# Side-chain swaps in a minibinder against grass carp somatotropin

This site on somatotropin, the growth hormone of Ctenopharyngodon idella, mixes arginines and lysines with exposed hydrophobic side chains and an acidic residue. A binder has to cover the nonpolar surface while accommodating the charges around it.

Target sequence: ENQRLFNNAVIRVQHLHQLAAKMINDFEDNLLPEERRQLSKIFPLSFCNSDSIEAPTGKDETQKSSMLKLLRISFRLIESWEFPSQTLSGAVSNSLTVGNPNQITEKLADLKVGISVLIKGCLDGQPNMDDNDSLPLPFEDFYLTMGESSLRESFRLLACFKKDMHKVETYLRVANCRRSLDSNCTL

Starting minibinder, 87 residues: GYREKIENGEYTAEDLEEDMEELLERIDELEEEIEEAEEELEENGGDEDLEEEIEDLEEELDKVLDDFFYVRNEGEEYAFEYEVIYN

In silico complex, binder last:
Amino acid sequence: ENQRLFNNAVIRVQHLHQLAAKMINDFEDNLLPEERRQLSKIFPLSFCNSDSIEAPTGKDETQKSSMLKLLRISFRLIESWEFPSQTLSGAVSNSLTVGNPNQITEKLADLKVGISVLIKGCLDGQPNMDDNDSLPLPFEDFYLTMGESSLRESFRLLACFKKDMHKVETYLRVANCRRSLDSNCTL
Amino acid sequence: GYREKIENGEYTAEDLEEDMEELLERIDELEEEIEEAEEELEENGGDEDLEEEIEDLEEELDKVLDDFFYVRNEGEEYAFEYEVIYN
């Protein structure tokens, strides 16, 4: 069964989310008081580049989304972070607790492969009916967005990474629940 | 509070937006009070009561900023899960 692979994917993204949380917490802990006030003026993260990846934001929309759709959204989100993850350490370069940036990129690559296997399991001998709906990666011009480094842009990078890892965790938990025959799972 | 709503698992997107706006208003108020007290202190050439007032305002501002970052970092995710899974 692919259930073990599904459970592992959830655990892997949970770990990425925990790393993201540590990175933004470390960033915030090193802020000067004036910098804390500056960043408080940034509203919730509706401006993440990954917001261009259309995804369900409510219960009804999520329940109507197929397991395959949730996996494809998760794949796109993870894929979108593979290149930018190489610059995450630059966003918190003054922090010694950021850990190895190659480790994050490697974990994202491994998770992407794991999700692709789960997608293949859903297609099991069927043609991929919606290949033509591939969207451009939201970070194709990431370099241009980060061209003028600033405190605000560093925070956006970290906050958006954390948000996206949490979105993937949530969608994988929902999809995992639907695949599971466990009666305690009601998602 | 919002910490209690978050821990109880009933934190909505509307709760998040309202709390963020309230916290931002409080931050703006405290920043204005600090600026006014600092200007008065500069004009008077030193005043121990004003210095203590500024310290108290700065301490309160730090507490409000702590709450703001908590709500942004944790509240947003709880609201997302609530809206996607339960609501």

All structures and binding effects described here are computed, and experiments might show something different.

The starting design, which is the first lead, binds mainly through helix 3. Binder residues 61 to 69 lie across target R36, R37 and S40, binder N73 meets target E28, and binder residues 77 to 85 follow the target helix from K162 to R173. Helix 2 adds contacts around target R37, K41 and F43.

## E77D

Predicted affinity is essentially unchanged by E77D. The shorter acid on helix 3 keeps the hydrogen bond to target H17 and the salt bridge to target K162, while giving up packing against both. The retained polar contacts may be enough here. The swap is not kept.

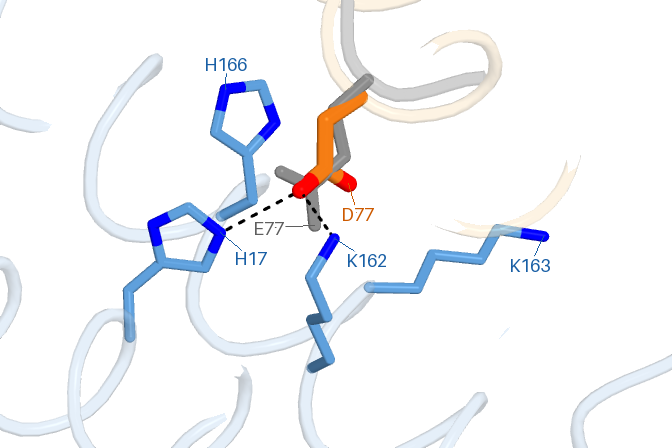
E77D beside target H17, K162, K163 and H166, with the old side chain gray, the new one orange and target residues blue. Each close-up shows one of several predicted models, with close polar atoms joined by dashes; some don't hold up in repeat predictions, and the text doesn't count them.

## L61Q/D66Q/E83D

The helix 3 variant L61Q/D66Q/E83D is predicted to be harmless but no improvement. Binder Q61 adds a hydrogen bond to target R37, whereas binder Q66 touches target R36 without the former salt bridge, so the effects may cancel. Position 83 bonds to target K59 through its backbone with either side chain.

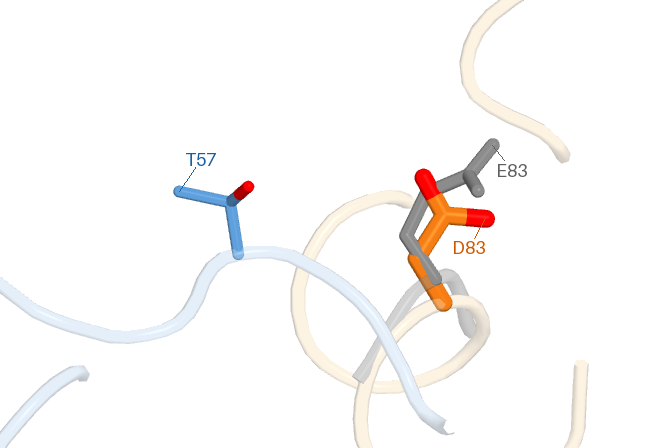
E83D near target T57.

## L65W

L65W leaves predicted binding about where it is. Leucine, in the middle of helix 3, rests against target R36, and tryptophan also reaches target S40. The lost salt bridges from binder E31 and D66 may offset the wider coverage.

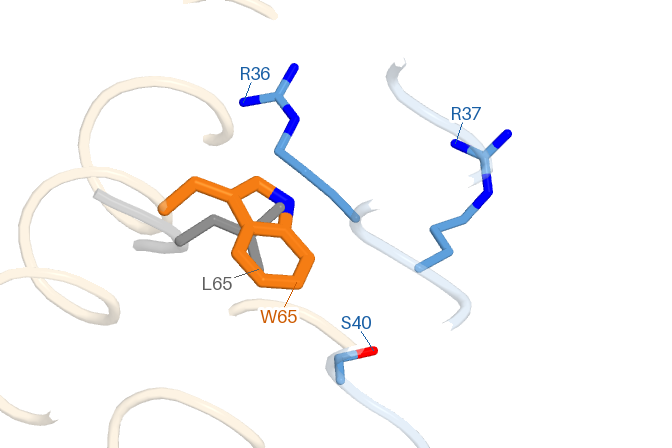
L65W with target R36, R37 and S40.

## L65E

With L65E, predicted affinity again matches the current lead. Glutamate forms a salt bridge to target R36 and a hydrogen bond to target S40, but binder F69 loses contact with target R36 and F155. Complementary charge alone seems insufficient.

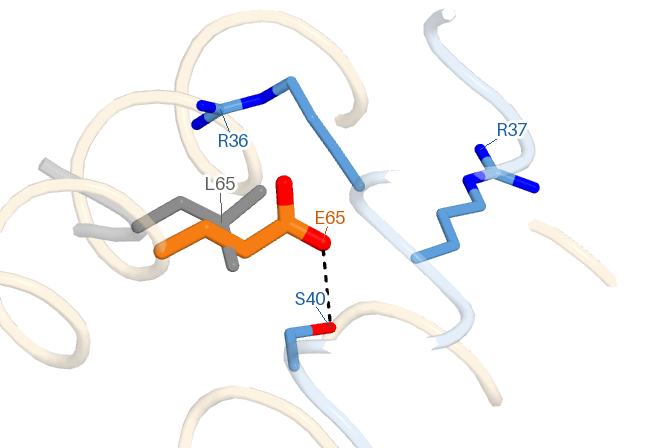
L65E with target R36, R37 and S40.

## L65D

L65D also makes no appreciable predicted difference. Aspartate hydrogen-bonds to target S40 but no longer lies against target R36, probably because it is short. The starting design remains the current lead.

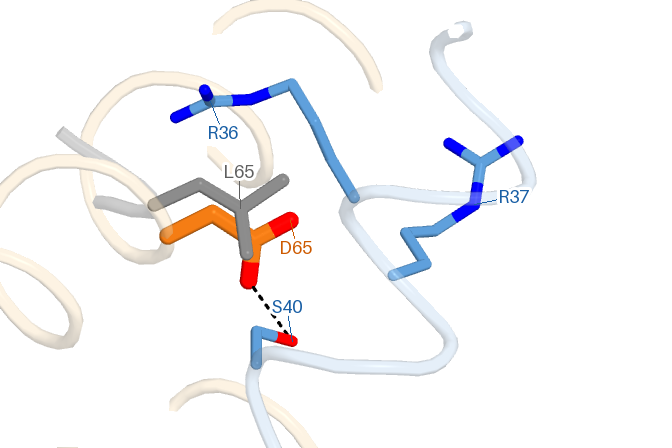
L65D with target R36, R37 and S40.

## L24Y/E77Q/V84S

L24Y/E77Q/V84S is predicted to be very harmful, and no reliable complex emerges. In the current lead, binder L24 touches target F43, binder E77 pairs with target K162, and binder V84 sits among target T57, T62 and T170. Lost charge or nonpolar packing could matter, but no single swap can be blamed.

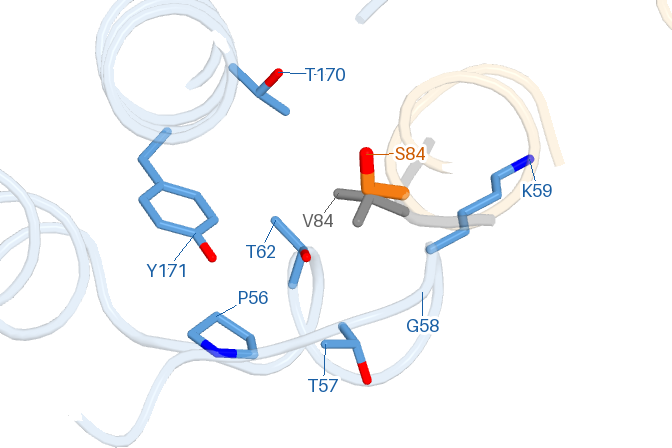
V84S among target T57, K59, T62, T170 and Y171.

## N73E/I85E/N87E

The variant N73E/I85E/N87E is predicted to bind more weakly. Binder E85 gains a salt bridge to target R173, and the terminal binder E87 gains a backbone hydrogen bond to target D60. At position 73, however, a hydrogen bond to target E28 gives way to neighbouring negative charges. That repulsion is a plausible cause, although it is not tested alone.

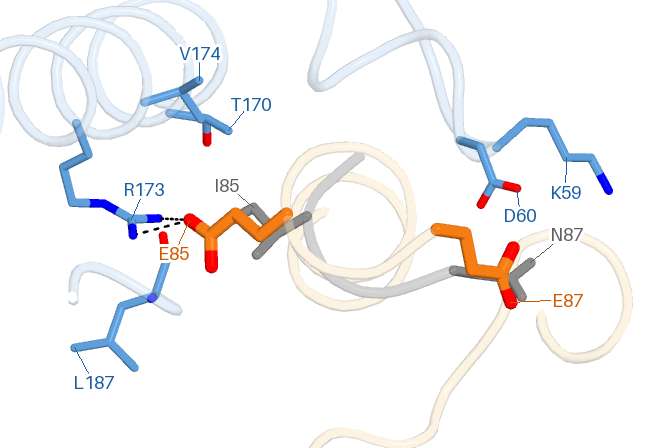
I85E and N87E near target K59, D60, T170, R173 and L187.

## E31Q/L61D/D66V

Predicted affinity holds steady with E31Q/L61D/D66V, which is not kept. Binder positions 31 and 66 give up their salt bridges but remain in contact with the target, while binder D61 now pairs with target R37. This basic patch appears to tolerate some rearrangement of its partners.

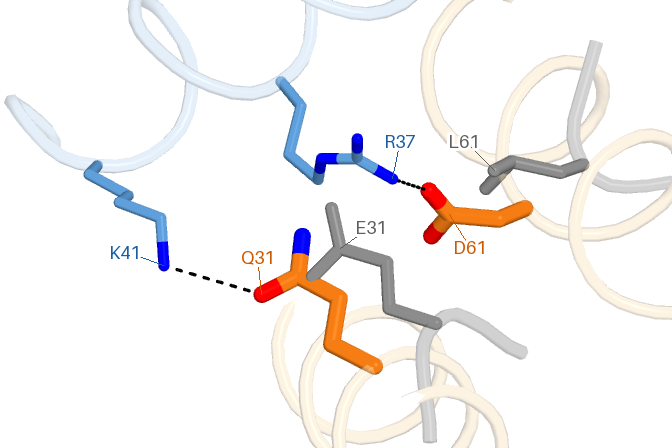
E31Q and L61D facing target R37 and K41.

## L65Q

L65Q is predicted to bind more tightly and becomes the current lead. Glutamine preserves the packing against target R36, adds a hydrogen bond to it and reaches target S40. Helix 2 also gains contacts with target K41 and F43. A long, neutral, polar side chain seems to suit this spot, though the contacts do not fully explain why the similarly placed glutamate brings no gain.

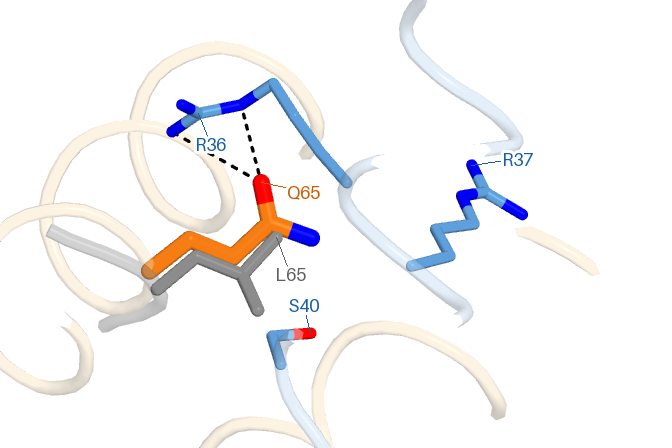
L65Q with target R36, R37 and S40.

## L24S/F69Y/V84D

Predicted affinity is far lower for L24S/F69Y/V84D, whose binding arrangement is too uncertain to read. The swaps remove nonpolar side chains beside target K41 and the target threonines, and add a hydroxyl to a ring lodged among target E28, R36, L39 and S40. Any of these could contribute.

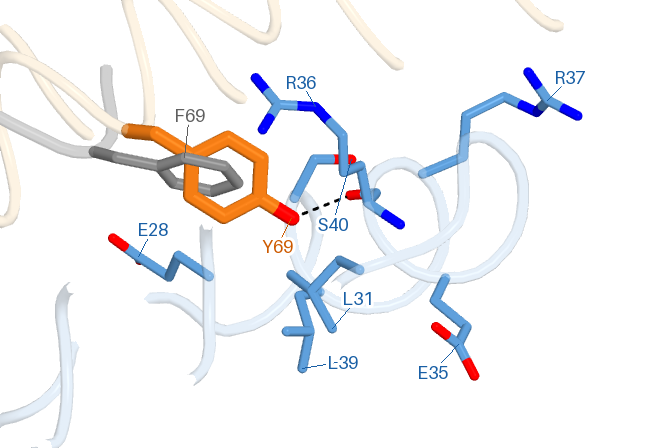
F69Y among target E28, L31, R36, L39 and S40.

## F68E

F68E is predicted to be harmful. The phenylalanine on helix 3 covers target S40 and F43, whereas glutamate retains only the serine contact. Binder L16 and M20 also shift from target F43 to target L45, suggesting that the ring supports a hydrophobic cluster shared with helix 2.

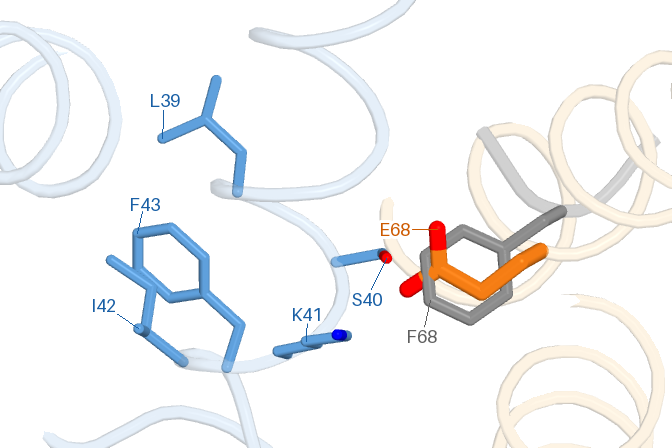
F68E beside target S40, K41 and F43.

## E81W

E81W lowers predicted affinity. Tryptophan spreads over target H166, T170 and R173, but sacrifices the hydrogen bond to the histidine and the salt bridge to the arginine. Neighbouring binder F80 also loses contact with target T170 and Y171. Added bulk appears to be a poor substitute for these interactions.

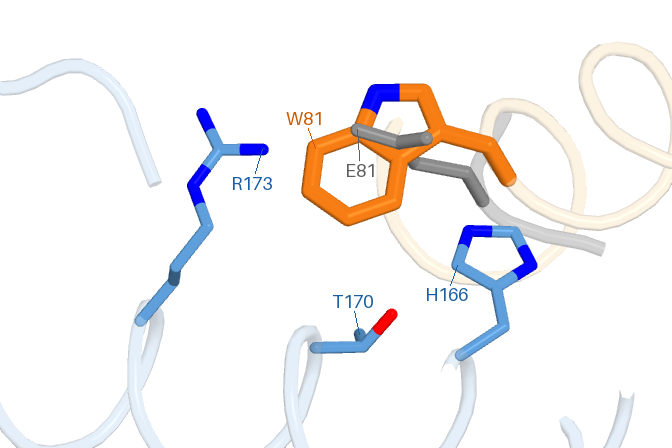
E81W against target H166, T170 and R173.

## N73H

N73H is predicted to be slightly helpful and joins L65Q in the current lead. Histidine keeps the hydrogen bond to target E28 and lays its ring against target I24 and F155, although the backbone bond to target K162 disappears. The extra packing may account for the small gain.

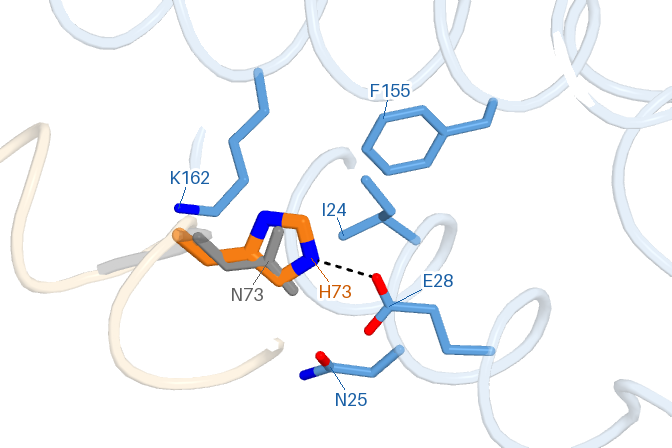
N73H near target I24, E28, F155 and K162.

## D62S/E76Q/I85L

Predicted affinity is higher with D62S/E76Q/I85L, and all three swaps are carried forward. Binder L85 keeps target L187 and restores a contact with target T170 that was lost with N73H. Binder S62 drops the salt bridge to target R36 but keeps the backbone hydrogen bond, while position 76 stays at the fringe of the interface. Better packing at 85 is one possible reason, but the credit belongs to the combination.

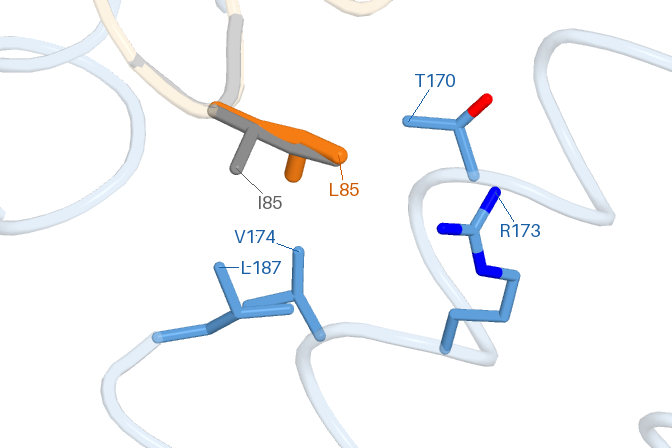
I85L beside target T170, R173, V174 and L187.

## E17W/Q65N/F68E

E17W/Q65N/F68E is predicted to bind much more weakly and yields no trustworthy placement. In the current lead, binder E17 only grazes target F43, binder Q65 bonds to target R36, and binder F68 covers target S40 and K41. F68E is unfavourable alone in an earlier lead, and shortening the amide may add to the cost, but their shares are unresolved.

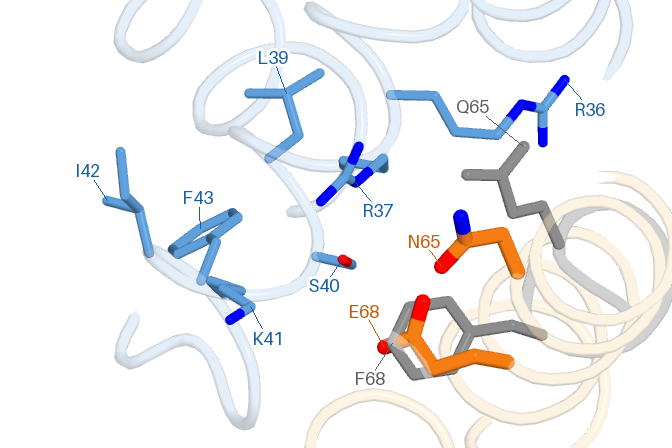
Q65N and F68E along target R36, S40, K41 and F43.

## Q65L

The reversion Q65L is predicted to be very harmful. Leucine still touches target R36 but loses the hydrogen bond and the contact with target S40. Binder L16 also parts from target F43, and binder L24 and F68 from target K41, so glutamine may help seat this whole region. The contacts leave unclear why the loss exceeds the original gain.

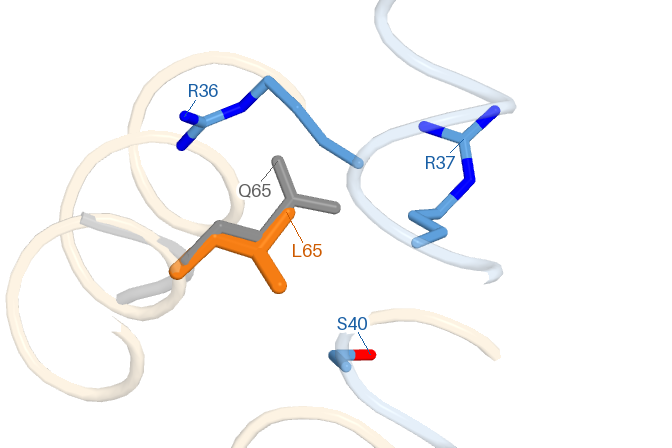
Q65L with target R36, R37 and S40.

## H73K

H73K is predicted to be harmless, with no gain, so histidine stays. Lysine exchanges packing against target I24 and F155 for a salt bridge to target E28 and a hydrogen bond to target N25. These appear to be comparable ways of partnering the target's acid.

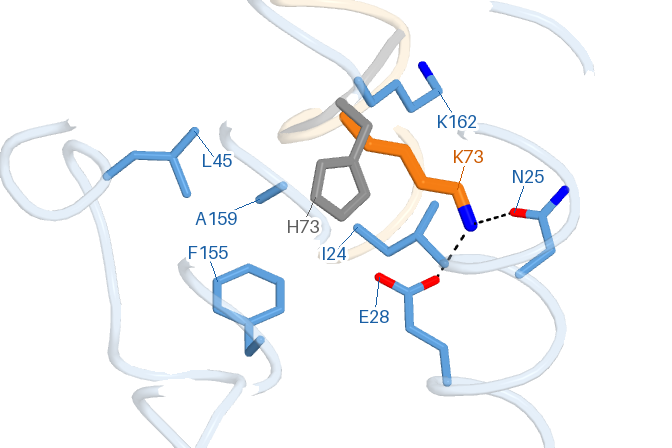
H73K near target I24, N25, E28, F155 and K162.

## D62S/L65Q/N73H/E76Q/I85L

The best design overall carries these five swaps and is predicted to bind far more tightly than the starting design, with a confidently modelled interface.

Final sequence: GYREKIENGEYTAEDLEEDMEELLERIDELEEEIEEAEEELEENGGDEDLEEEIEDLEEELSKVQDDFFYVRHEGQEYAFEYEVLYN

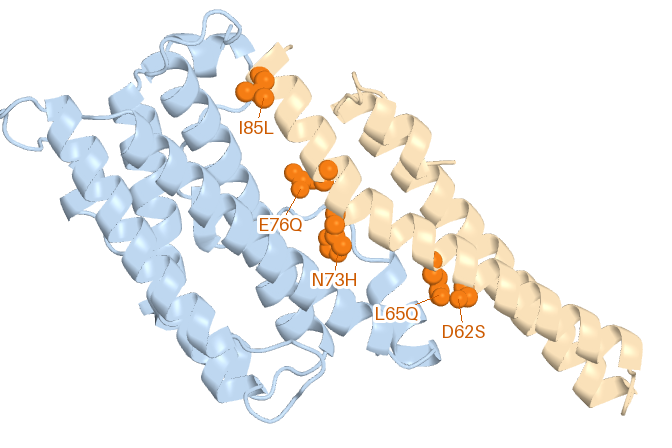
The final complex, with the target pale blue, the binder pale orange and side chains that differ from the start as orange spheres.

The predictions favor a long helix that alternates polar partners with hydrophobic packing. The clearest preference is for glutamine at binder position 65, against target R36 and S40. Position 73 does well with a hydrogen-bond donor for target E28, either histidine or lysine. Phenylalanine is preferred over glutamate at 68, and glutamate over tryptophan at 81, facing target H166 and R173. Either acid serves at 77, beside target H17 and K162.

Binder L24, F69, F80, V84 and L85 supply further nonpolar contact, although their support comes only from modelled structures or combined swaps. The predictions argue against returning to leucine at 65 and, less certainly, against an acid beside target E28 or polar replacements at 24 and 84 together. Despite the site's many basic residues, a new salt bridge does not by itself ensure higher predicted affinity.